# Fitting a minibinder to a DUF4252 domain-containing protein

The surface covered by this binder lay on a DUF4252 domain-containing protein from Cytophagales. Its helices displayed leucine, isoleucine, alanine and tyrosine side chains, and beside them a short strand and loops offered polar side chains and backbone groups.

Target sequence: MKKLVILILVCWGCGGKLSDEQRKRLHDGMATQDIKRISDADMQAAALKFGQSVFADLQKIDKSLSKKTKMDSFAAKRDLRIFMLEPNDSTLLEIEKALVDAYVTGTDIGMVGENLQNIGEDSILFTKPVFKDKPDGSQQFSYAIGIKMAKKTVILASPSL

Starting minibinder, 81 residues in three helices: SKLKGLILILENLLQQIEIEQRENKVSSVDKAIKNLIKDYEDIAKKVGSGDSKEEKKIQKKIFALLRRAIRLKKALEKASQ

Folding the sequences together gives this model.
């Protein structure tokens, strides 16, 4: 079980020998079979990296993460669903509302604000809170940025899988 | 509802620590796991007297997360020897 991490590290140095035909078969067939064969832990790790990368790219075009028009344009170019999770938004899923409630209450858990949640069997939601600095030096929750991604998209974007 | 959201965040933070440990980012993980265990213990105290079906579900989830976190902390301590 723990050797899987070691194999991943070794494979980025050695695993580039797949033929073009093998790569095409991987791409064409991965959607249905590889989702079932990839462990939840490996999928979560890949989704975290993908979500962080998308979030970082979004911040390059909109540092404050406050310009919905730029966010929508960015999302459309990437064929992703990116949206704001605002307090009291009745259109949010129950899990999204629970996350927003936790962000609003300012839980002092501290490590990172990023969160990954499975949505059904086929999708993963990456969320990251945006805070506003207050004059007293503390932070106030504004909203979270949600990036909803298909597991297929995560697999295709993650050559180490 | 408020505890449900907190449990989702706590579970996800533990998953992120487990991912970082697998990627050998040990220096950032040790403090984070200790803080997470403290937060789990504090929440377990707040939930521990409930008797409804929902409260029992939450209690079971908190204790399962706490056991997972303690196992991870022990594994990190062993690896640092």
């Amino acid at each position: 079980m723990k050797k899987l991490v070691i194999l991943i590290l070794v494979c980025w140095g050695c695993g580039g020998k797949l033929s073009d035909e093998q790569r095409k078969r991987l791409h064409d067939g991965m959607a249905t079979q590889d989702i079932k064969r990839i462990s939840d832990a490996d999928m979560q790790a890949a989704a975290l990296k993908f979500g962080q990368s998308v979030f970082a790219d979004l911040q390059k075009i909109d540092k404050s993460l406050s310009k919905k028009t730029k966010m929508d344009s960015f999302a459309a170019k990437r064929d992703l669903r990116i949206f704001m999770l605002e307090p009291n938004d009745s259109t949010l899923l129950e899990i999204e509302k629970a996350l927003v409630d936790a962000y609003v209450t300012g839980t002092d858990i501290g490590m990172v604000g990023e969160n990954l949640q499975n949505i059904g069997e086929d999708s993963i939601l990456f969320t990251k809170p945006v805070f506003k600095d207050k004059p007293d030096g503390s932070q106030q929750f504004s909203y979270a940025i949600g990036i909803k991604m298909a597991k297929k998209t995560v697999i295709l974007a993650s050559p180490s899988l | 509802s408020k505890l449900k959201g907190l449990i989702l965040i706590l579970e996800n933070l533990l998953q992120q620590i487990e991912i970082e440990q697998r990627e050998n980012k040990v220096s950032s993980v040790d403090k984070a796991i200790k803080n997470l265990i403290k937060d789990y213990e504090d929440i377990a105290k707040k939930v521990g007297s409930g008797d409804s079906k929902e409260e029992k579900k939450i209690q079971k989830k908190i204790f399962a997360l706490l056991r997972r976190a303690i196992r991870l902390k022990k594994a990190l301590e062993k690896a640092s020897q």

Every structure and every effect on binding described here was inferred by computation, and none was measured. Each candidate was made from the parent sequence, meaning the best design up to that point.

## Candidate 1: K2A and L13N

K2A and L13N altered the binder's first helix. The old residues had no assignable contacts, since the starting design could not be placed reliably on the target. The predicted effect was positive, and both changes were kept.

A2 rested against target D101 and T105, while N13 made no lasting contact. A small, helix-favoring alanine may have let the helix approach closely, although neither change was tested alone.

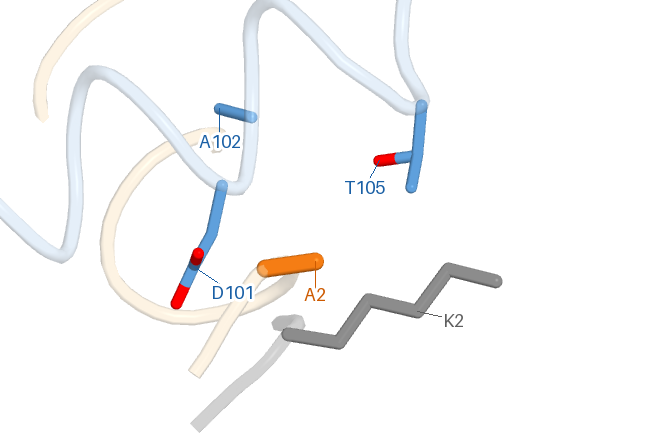
K2A beside target D101, A102 and T105, with the old side chain in gray, the new one in orange and target residues in blue. Only one of the repeated predictions is pictured each time, with dashes for its possible hydrogen bonds; the text follows the consensus of the predictions, so the two can differ.

## Candidate 2: N12S

N12S shortened an asparagine that lay against the target strand, hydrogen bonding to N115 and the backbone of L116. The predicted effect was neutral, and the parent sequence kept N12.

Serine still touched target N115 and preserved the backbone bond, which suggested that a small hydroxyl could do much of the amide's work here.

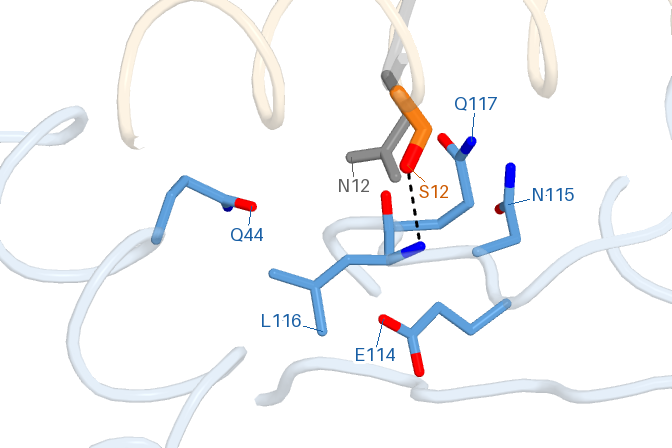
N12S near target Q44, N115 and L116.

## Candidate 3: L8I, N12T, Q16Y and E23W

L8I changed a leucine nestled against target I95, L99 and Q117, and N12T changed the strand-binding asparagine. Q16Y and E23W replaced residues that only grazed the target, at L48 and E114 and at A45, respectively. The set was computed to be strongly unfavorable and was discarded.

No reliable complex emerged. Isoleucine and threonine branch close to the backbone and suit helices relatively poorly, but crowding by the new aromatic rings was also a possible cause.

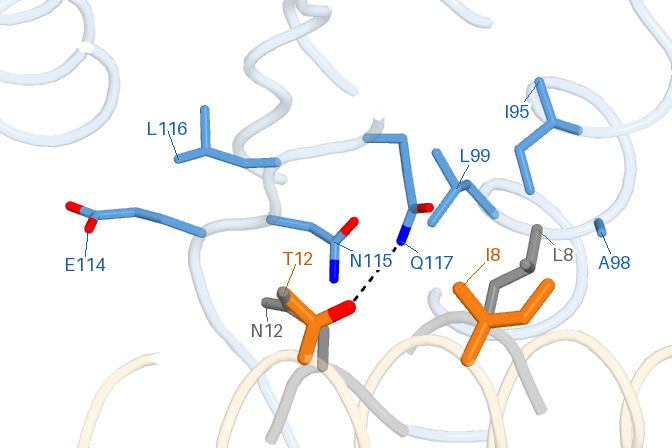
L8I and N12T with target I95, L99 and N115 to Q117.

## Candidate 4: V29L

V29L enlarged a residue of the binder's second helix that had no persistent partner on the target. The prediction was essentially unchanged, so valine stayed.

Leucine found no partner either, as might be expected of a conservative change outside the interface.

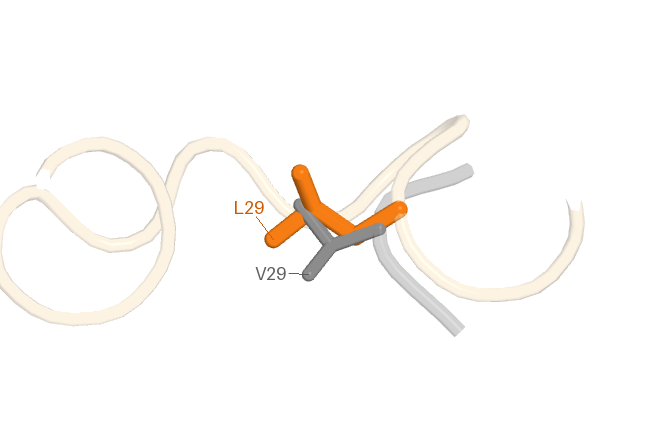
V29L, with no target residue near enough to draw.

## Candidate 5: A2W and I9W

A2W and I9W put two tryptophans in the first helix. A2 had touched target D101 and T105, and I9 had packed against target L99 and Y103. The predicted effect was strongly negative, and neither was retained.

The binder no longer had a well-defined placement. One or both indole rings were probably too large for a closely fitted face.

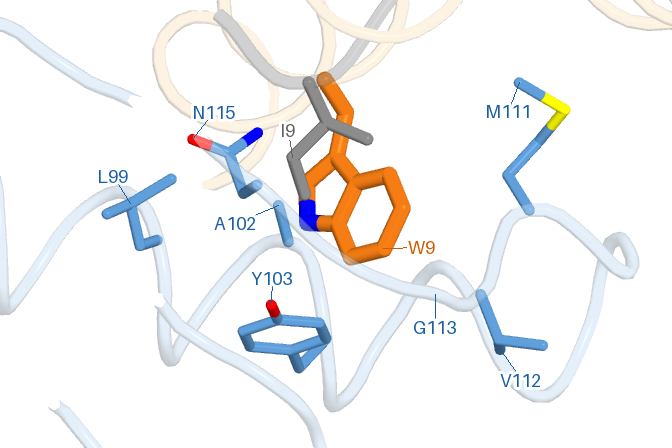
I9W among target L99, Y103 and V112.

## Candidate 6: L8E and Q15E

L8E put a charge in place of the leucine contacting target I95, L99 and Q117, while Q15E replaced a glutamine that brushed target Q44. This pair was computed to be highly unfavorable, leaving the parent sequence intact.

No dependable binding arrangement was found. The cost of stripping water from a carboxylate beside hydrophobic side chains made L8E the likelier cause, though it was not isolated.

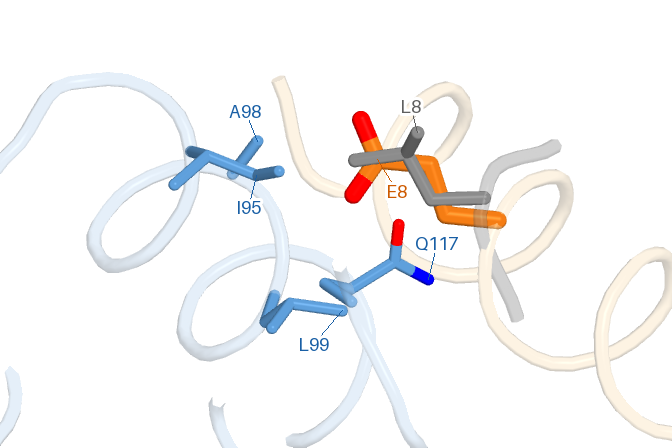
L8E, superimposed on the parent's pose, beside target I95, L99 and Q117.

## Candidate 7: N13K, I17L, R22D and V26I

N13K, I17L and V26I affected helical residues without stable target contacts. R22D replaced a loop arginine that formed a salt bridge with target D42. Together they were computed to be favorable, and all four entered the parent sequence.

The binder shifted, and K13 lay against target V112, as lysine's long hydrocarbon stem allows. The other three new residues stayed clear of the target. The old salt bridge disappeared, but binder K38 formed one with target D108, and binder I9 reached target I109. The benefit may have come from this overall repositioning.

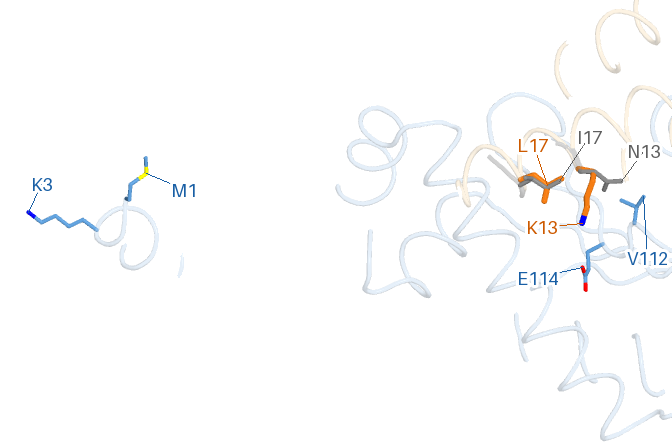
N13K and I17L with target V112 and E114.

## Candidate 8: L6F

L6F placed an aromatic ring in the first helix, where leucine had touched target I109. The predicted effect was positive, and F6 was carried forward.

Phenylalanine contacted target A102 and T105 as well as I109, so its broad ring probably covered this patch more fully. As the binder resettled, its N35 packed against target I109 and hydrogen bonded to that residue's backbone, and its D39 moved away from the like charge of target D108.

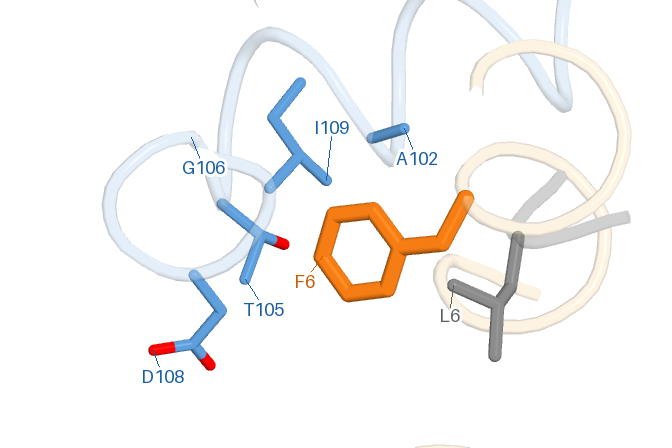
L6F near target A102, T105 and I109, with the old binder superimposed on the new pose.

## Candidate 9: I9N, I37E, F63Y and I70V

I9N put a polar amide where isoleucine had met target L99 and Y103. I37E, F63Y and I70V changed second- and third-helix residues outside the interface. A large negative effect was predicted, and the set was dropped.

The complex could not be modelled with confidence. Loss of hydrophobic packing at position 9 was a plausible reason, although the other changes might have disturbed the binder's own fold.

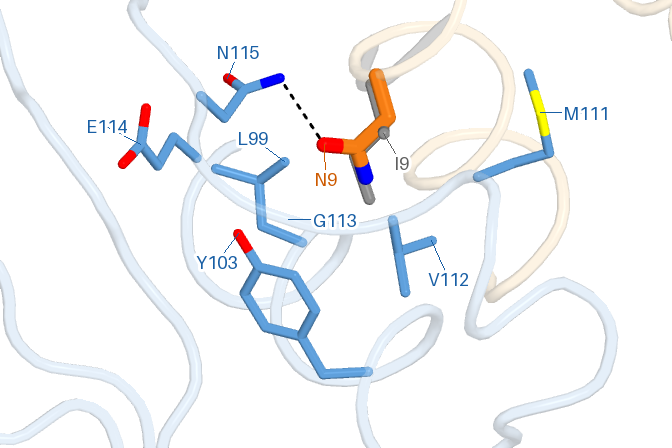
I9N with target L99, Y103 and V112.

## Candidate 10: Y40F, K45D, G48E and R68K

Y40F and K45D lay in the second helix, G48E in a loop and R68K in the third helix. None of the old residues consistently touched the target. The combination was computed to be unfavorable and was set aside.

The new residues made no steady contacts either, yet the binder moved and its N35 lost hold of target I109. The contacts did not explain that movement.

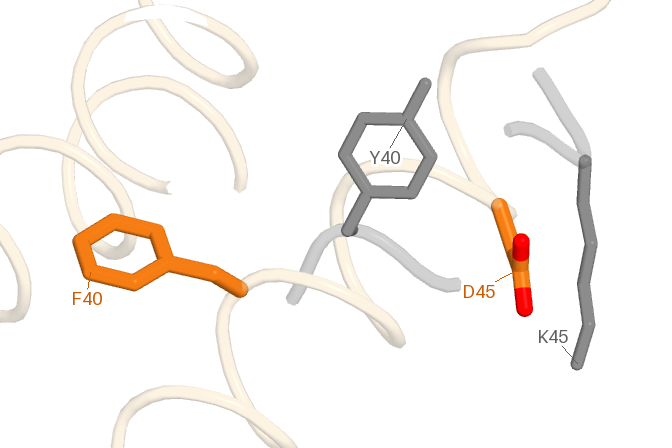
Y40F and K45D, with the old binder superimposed on the new pose and no target residue close enough to show.

## Candidate 11: N12S and F63K

N12S was paired with F63K. By now N12 hydrogen bonded to target Q44 as well as N115 and the L116 backbone, whereas F63 had no regular target contact. The predicted effect was strongly negative, and the parent sequence stood.

S12 kept the strand bonds but lost the one to target Q44, and binder N35 separated from target I109. Since serine had been tolerated earlier, lysine may have unsettled the binder's helical packing, but the lost Q44 bond could also have mattered.

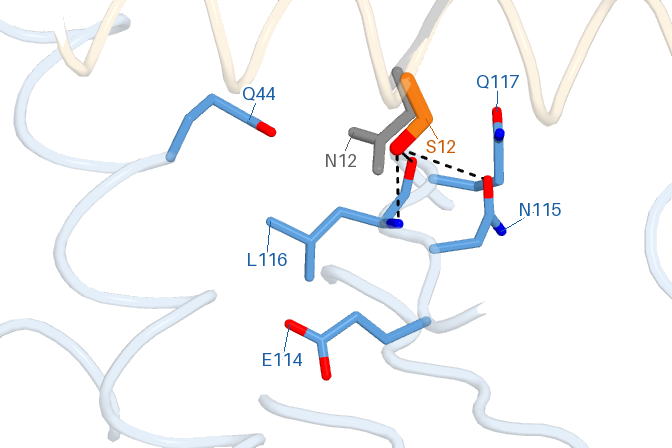
N12S beside target Q44, N115 and L116.

## Candidate 12: K4Y

K4Y replaced a first-helix lysine that made only glancing contact with target A98. The change was computed to be unfavorable, so K4 remained.

Tyrosine packed against target A98, but the binder shifted, breaking its N12 bond to target Q44 and its N35 contacts with target I109. Closer local packing apparently did not repay the losses elsewhere.

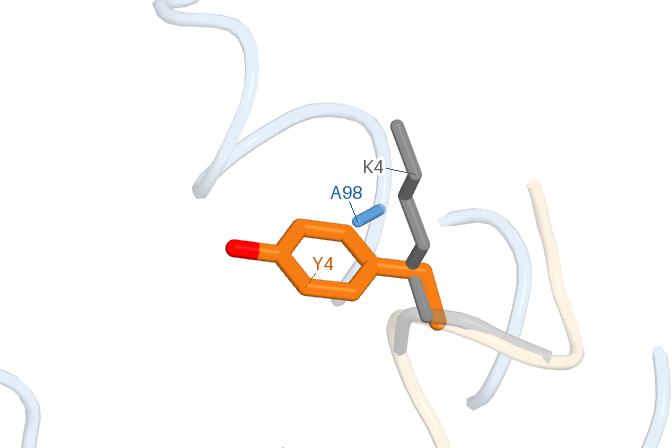
K4Y next to target A98.

## Candidate 13: S1Y, A2T, S28M and Y40L

S1Y and S28M replaced serines that skimmed the target, at A98 and D101 and at M111, respectively. A2T enlarged the alanine against target D101 and T105, and Y40L changed a noncontacting residue. The predicted effect was markedly negative, and none was adopted.

T2 touched target D101 and bonded to it through the backbone, but no longer met T105. Binder Q15 left target Q44, and binder N35 left target I109. As in candidate 5, extra bulk at position 2 may have hindered close approach, though the accompanying changes left this uncertain.

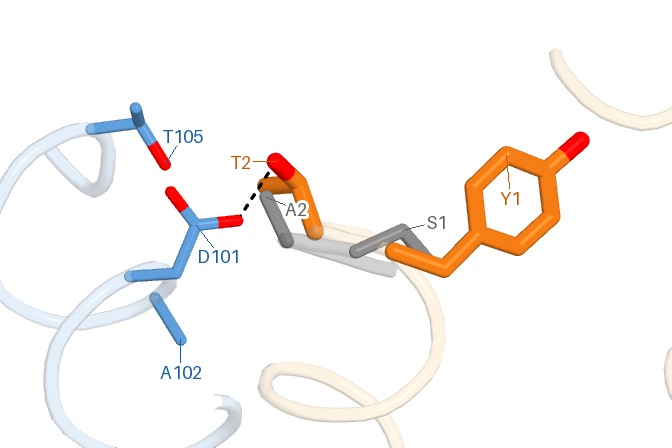
A2T and S1Y with target D101, A102 and T105.

## Candidate 14: N12S and K56R

N12S again replaced the asparagine bonded to target Q44, N115 and L116, while K56R altered a third-helix lysine outside the interface. The pair was computed to be very unfavorable and was not kept.

S12 retained only the bond to the target L116 backbone, and binder N35 again lost target I109. Because K56R was chemically mild, weaker anchoring at position 12 seemed plausible in this background, but remained unproven.

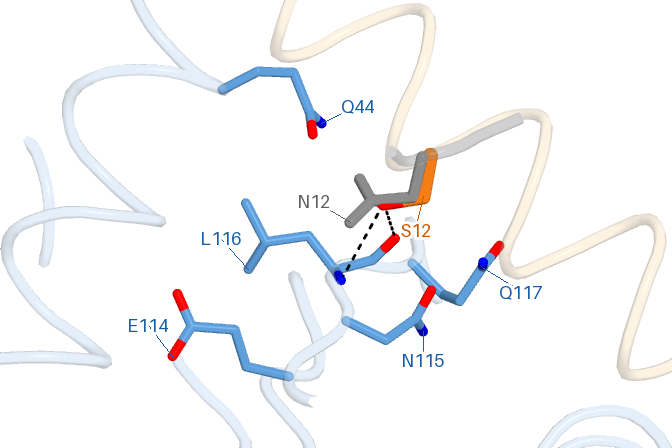
N12S with target Q44 and E114 to Q117.

## Candidate 15: L10Y and N12S

L10Y replaced a first-helix leucine that scarcely reached target M111, and N12S removed the amide bonded to target Q44, N115 and L116. The predicted effect was strongly positive, and both changes joined the parent sequence.

Y10 packed against target I109 and V112, and binder I9 and K13 also closed onto V112. S12 held the target L116 backbone. Binder F6 gave up target A102 and T105, and binder N35 lost its hydrogen bond, so those contacts were evidently dispensable here. Tyrosine's coverage of the hydrophobic patch probably drove the gain, although it was never tested without serine.

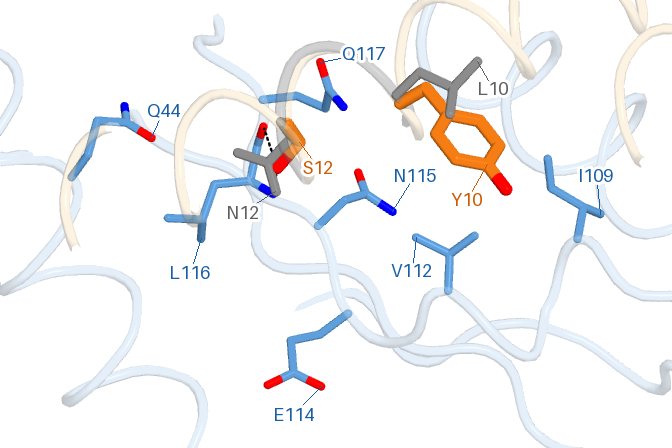
N12S and L10Y with target I109, V112, N115 and L116.

## Candidate 16: I19T and I43W

I19T changed a first-helix isoleucine resting on target A41, and I43W changed a second-helix isoleucine against target T105 and G106. Computed to be strongly unfavorable, the pair was rejected.

T19 only grazed target A41 and A45, W43 made no sustained contact, and the salt bridge from binder K38 to target D108 was lost. Threonine probably offered too little nonpolar surface, or tryptophan too much bulk, or both.

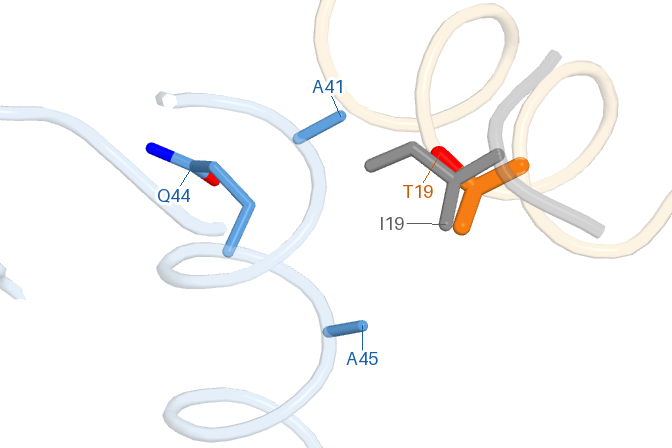
I19T near target A41, Q44 and A45.

## The final design and what the target favors

Candidate 15 was the best overall, with a confidently modelled interface and far better predicted binding than the start. It carried K2A, L6F, L10Y, N12S, L13K (by way of asparagine), I17L, R22D and V26I.

Final sequence: SALKGFILIYESKLQQLEIEQDENKISSVDKAIKNLIKDYEDIAKKVGSGDSKEEKKIQKKIFALLRRAIRLKKALEKASQ

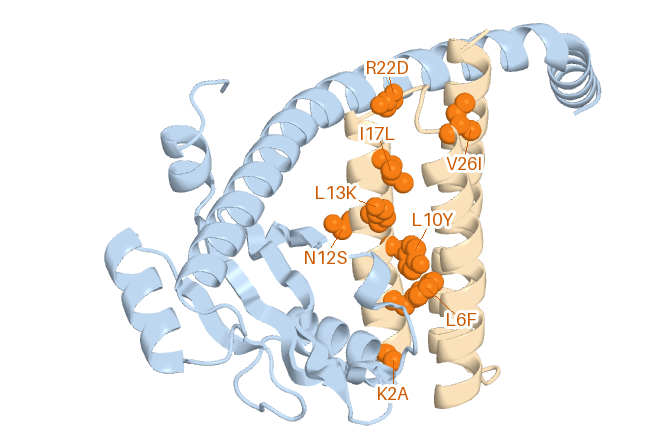
The whole final complex, with the target in pale blue, the binder in pale orange and side chains that differ from the start as orange spheres.

The predictions favored a first helix with a fitted hydrophobic face: aliphatic L8 and I9 against target I95, L99 and Y103, aromatic F6 and Y10 over the patch formed by target I109 and V112, and I19 on target A41. A small residue suited binder position 2. Position 12 paired a compact polar side chain with the target L116 backbone, and the merit of serine there depended on the accompanying changes.

In the favored design, the second helix covered the target's T105 to I109 segment. Binder I43 supplied nonpolar packing, binder K38 paired with target D108, and binder D42 and K46 hydrogen bonded to target T107.

The predictions disfavored tyrosine at binder position 4. They also went against candidates with added bulk at 2, 9 or 43, charge or polarity at 8, 9 or 19, or branching near the backbone at 8 and 12, although these lessons came from combined changes. Even changes away from the interface could be unfavorable, so each new contact had to be weighed against the fit of the whole binder.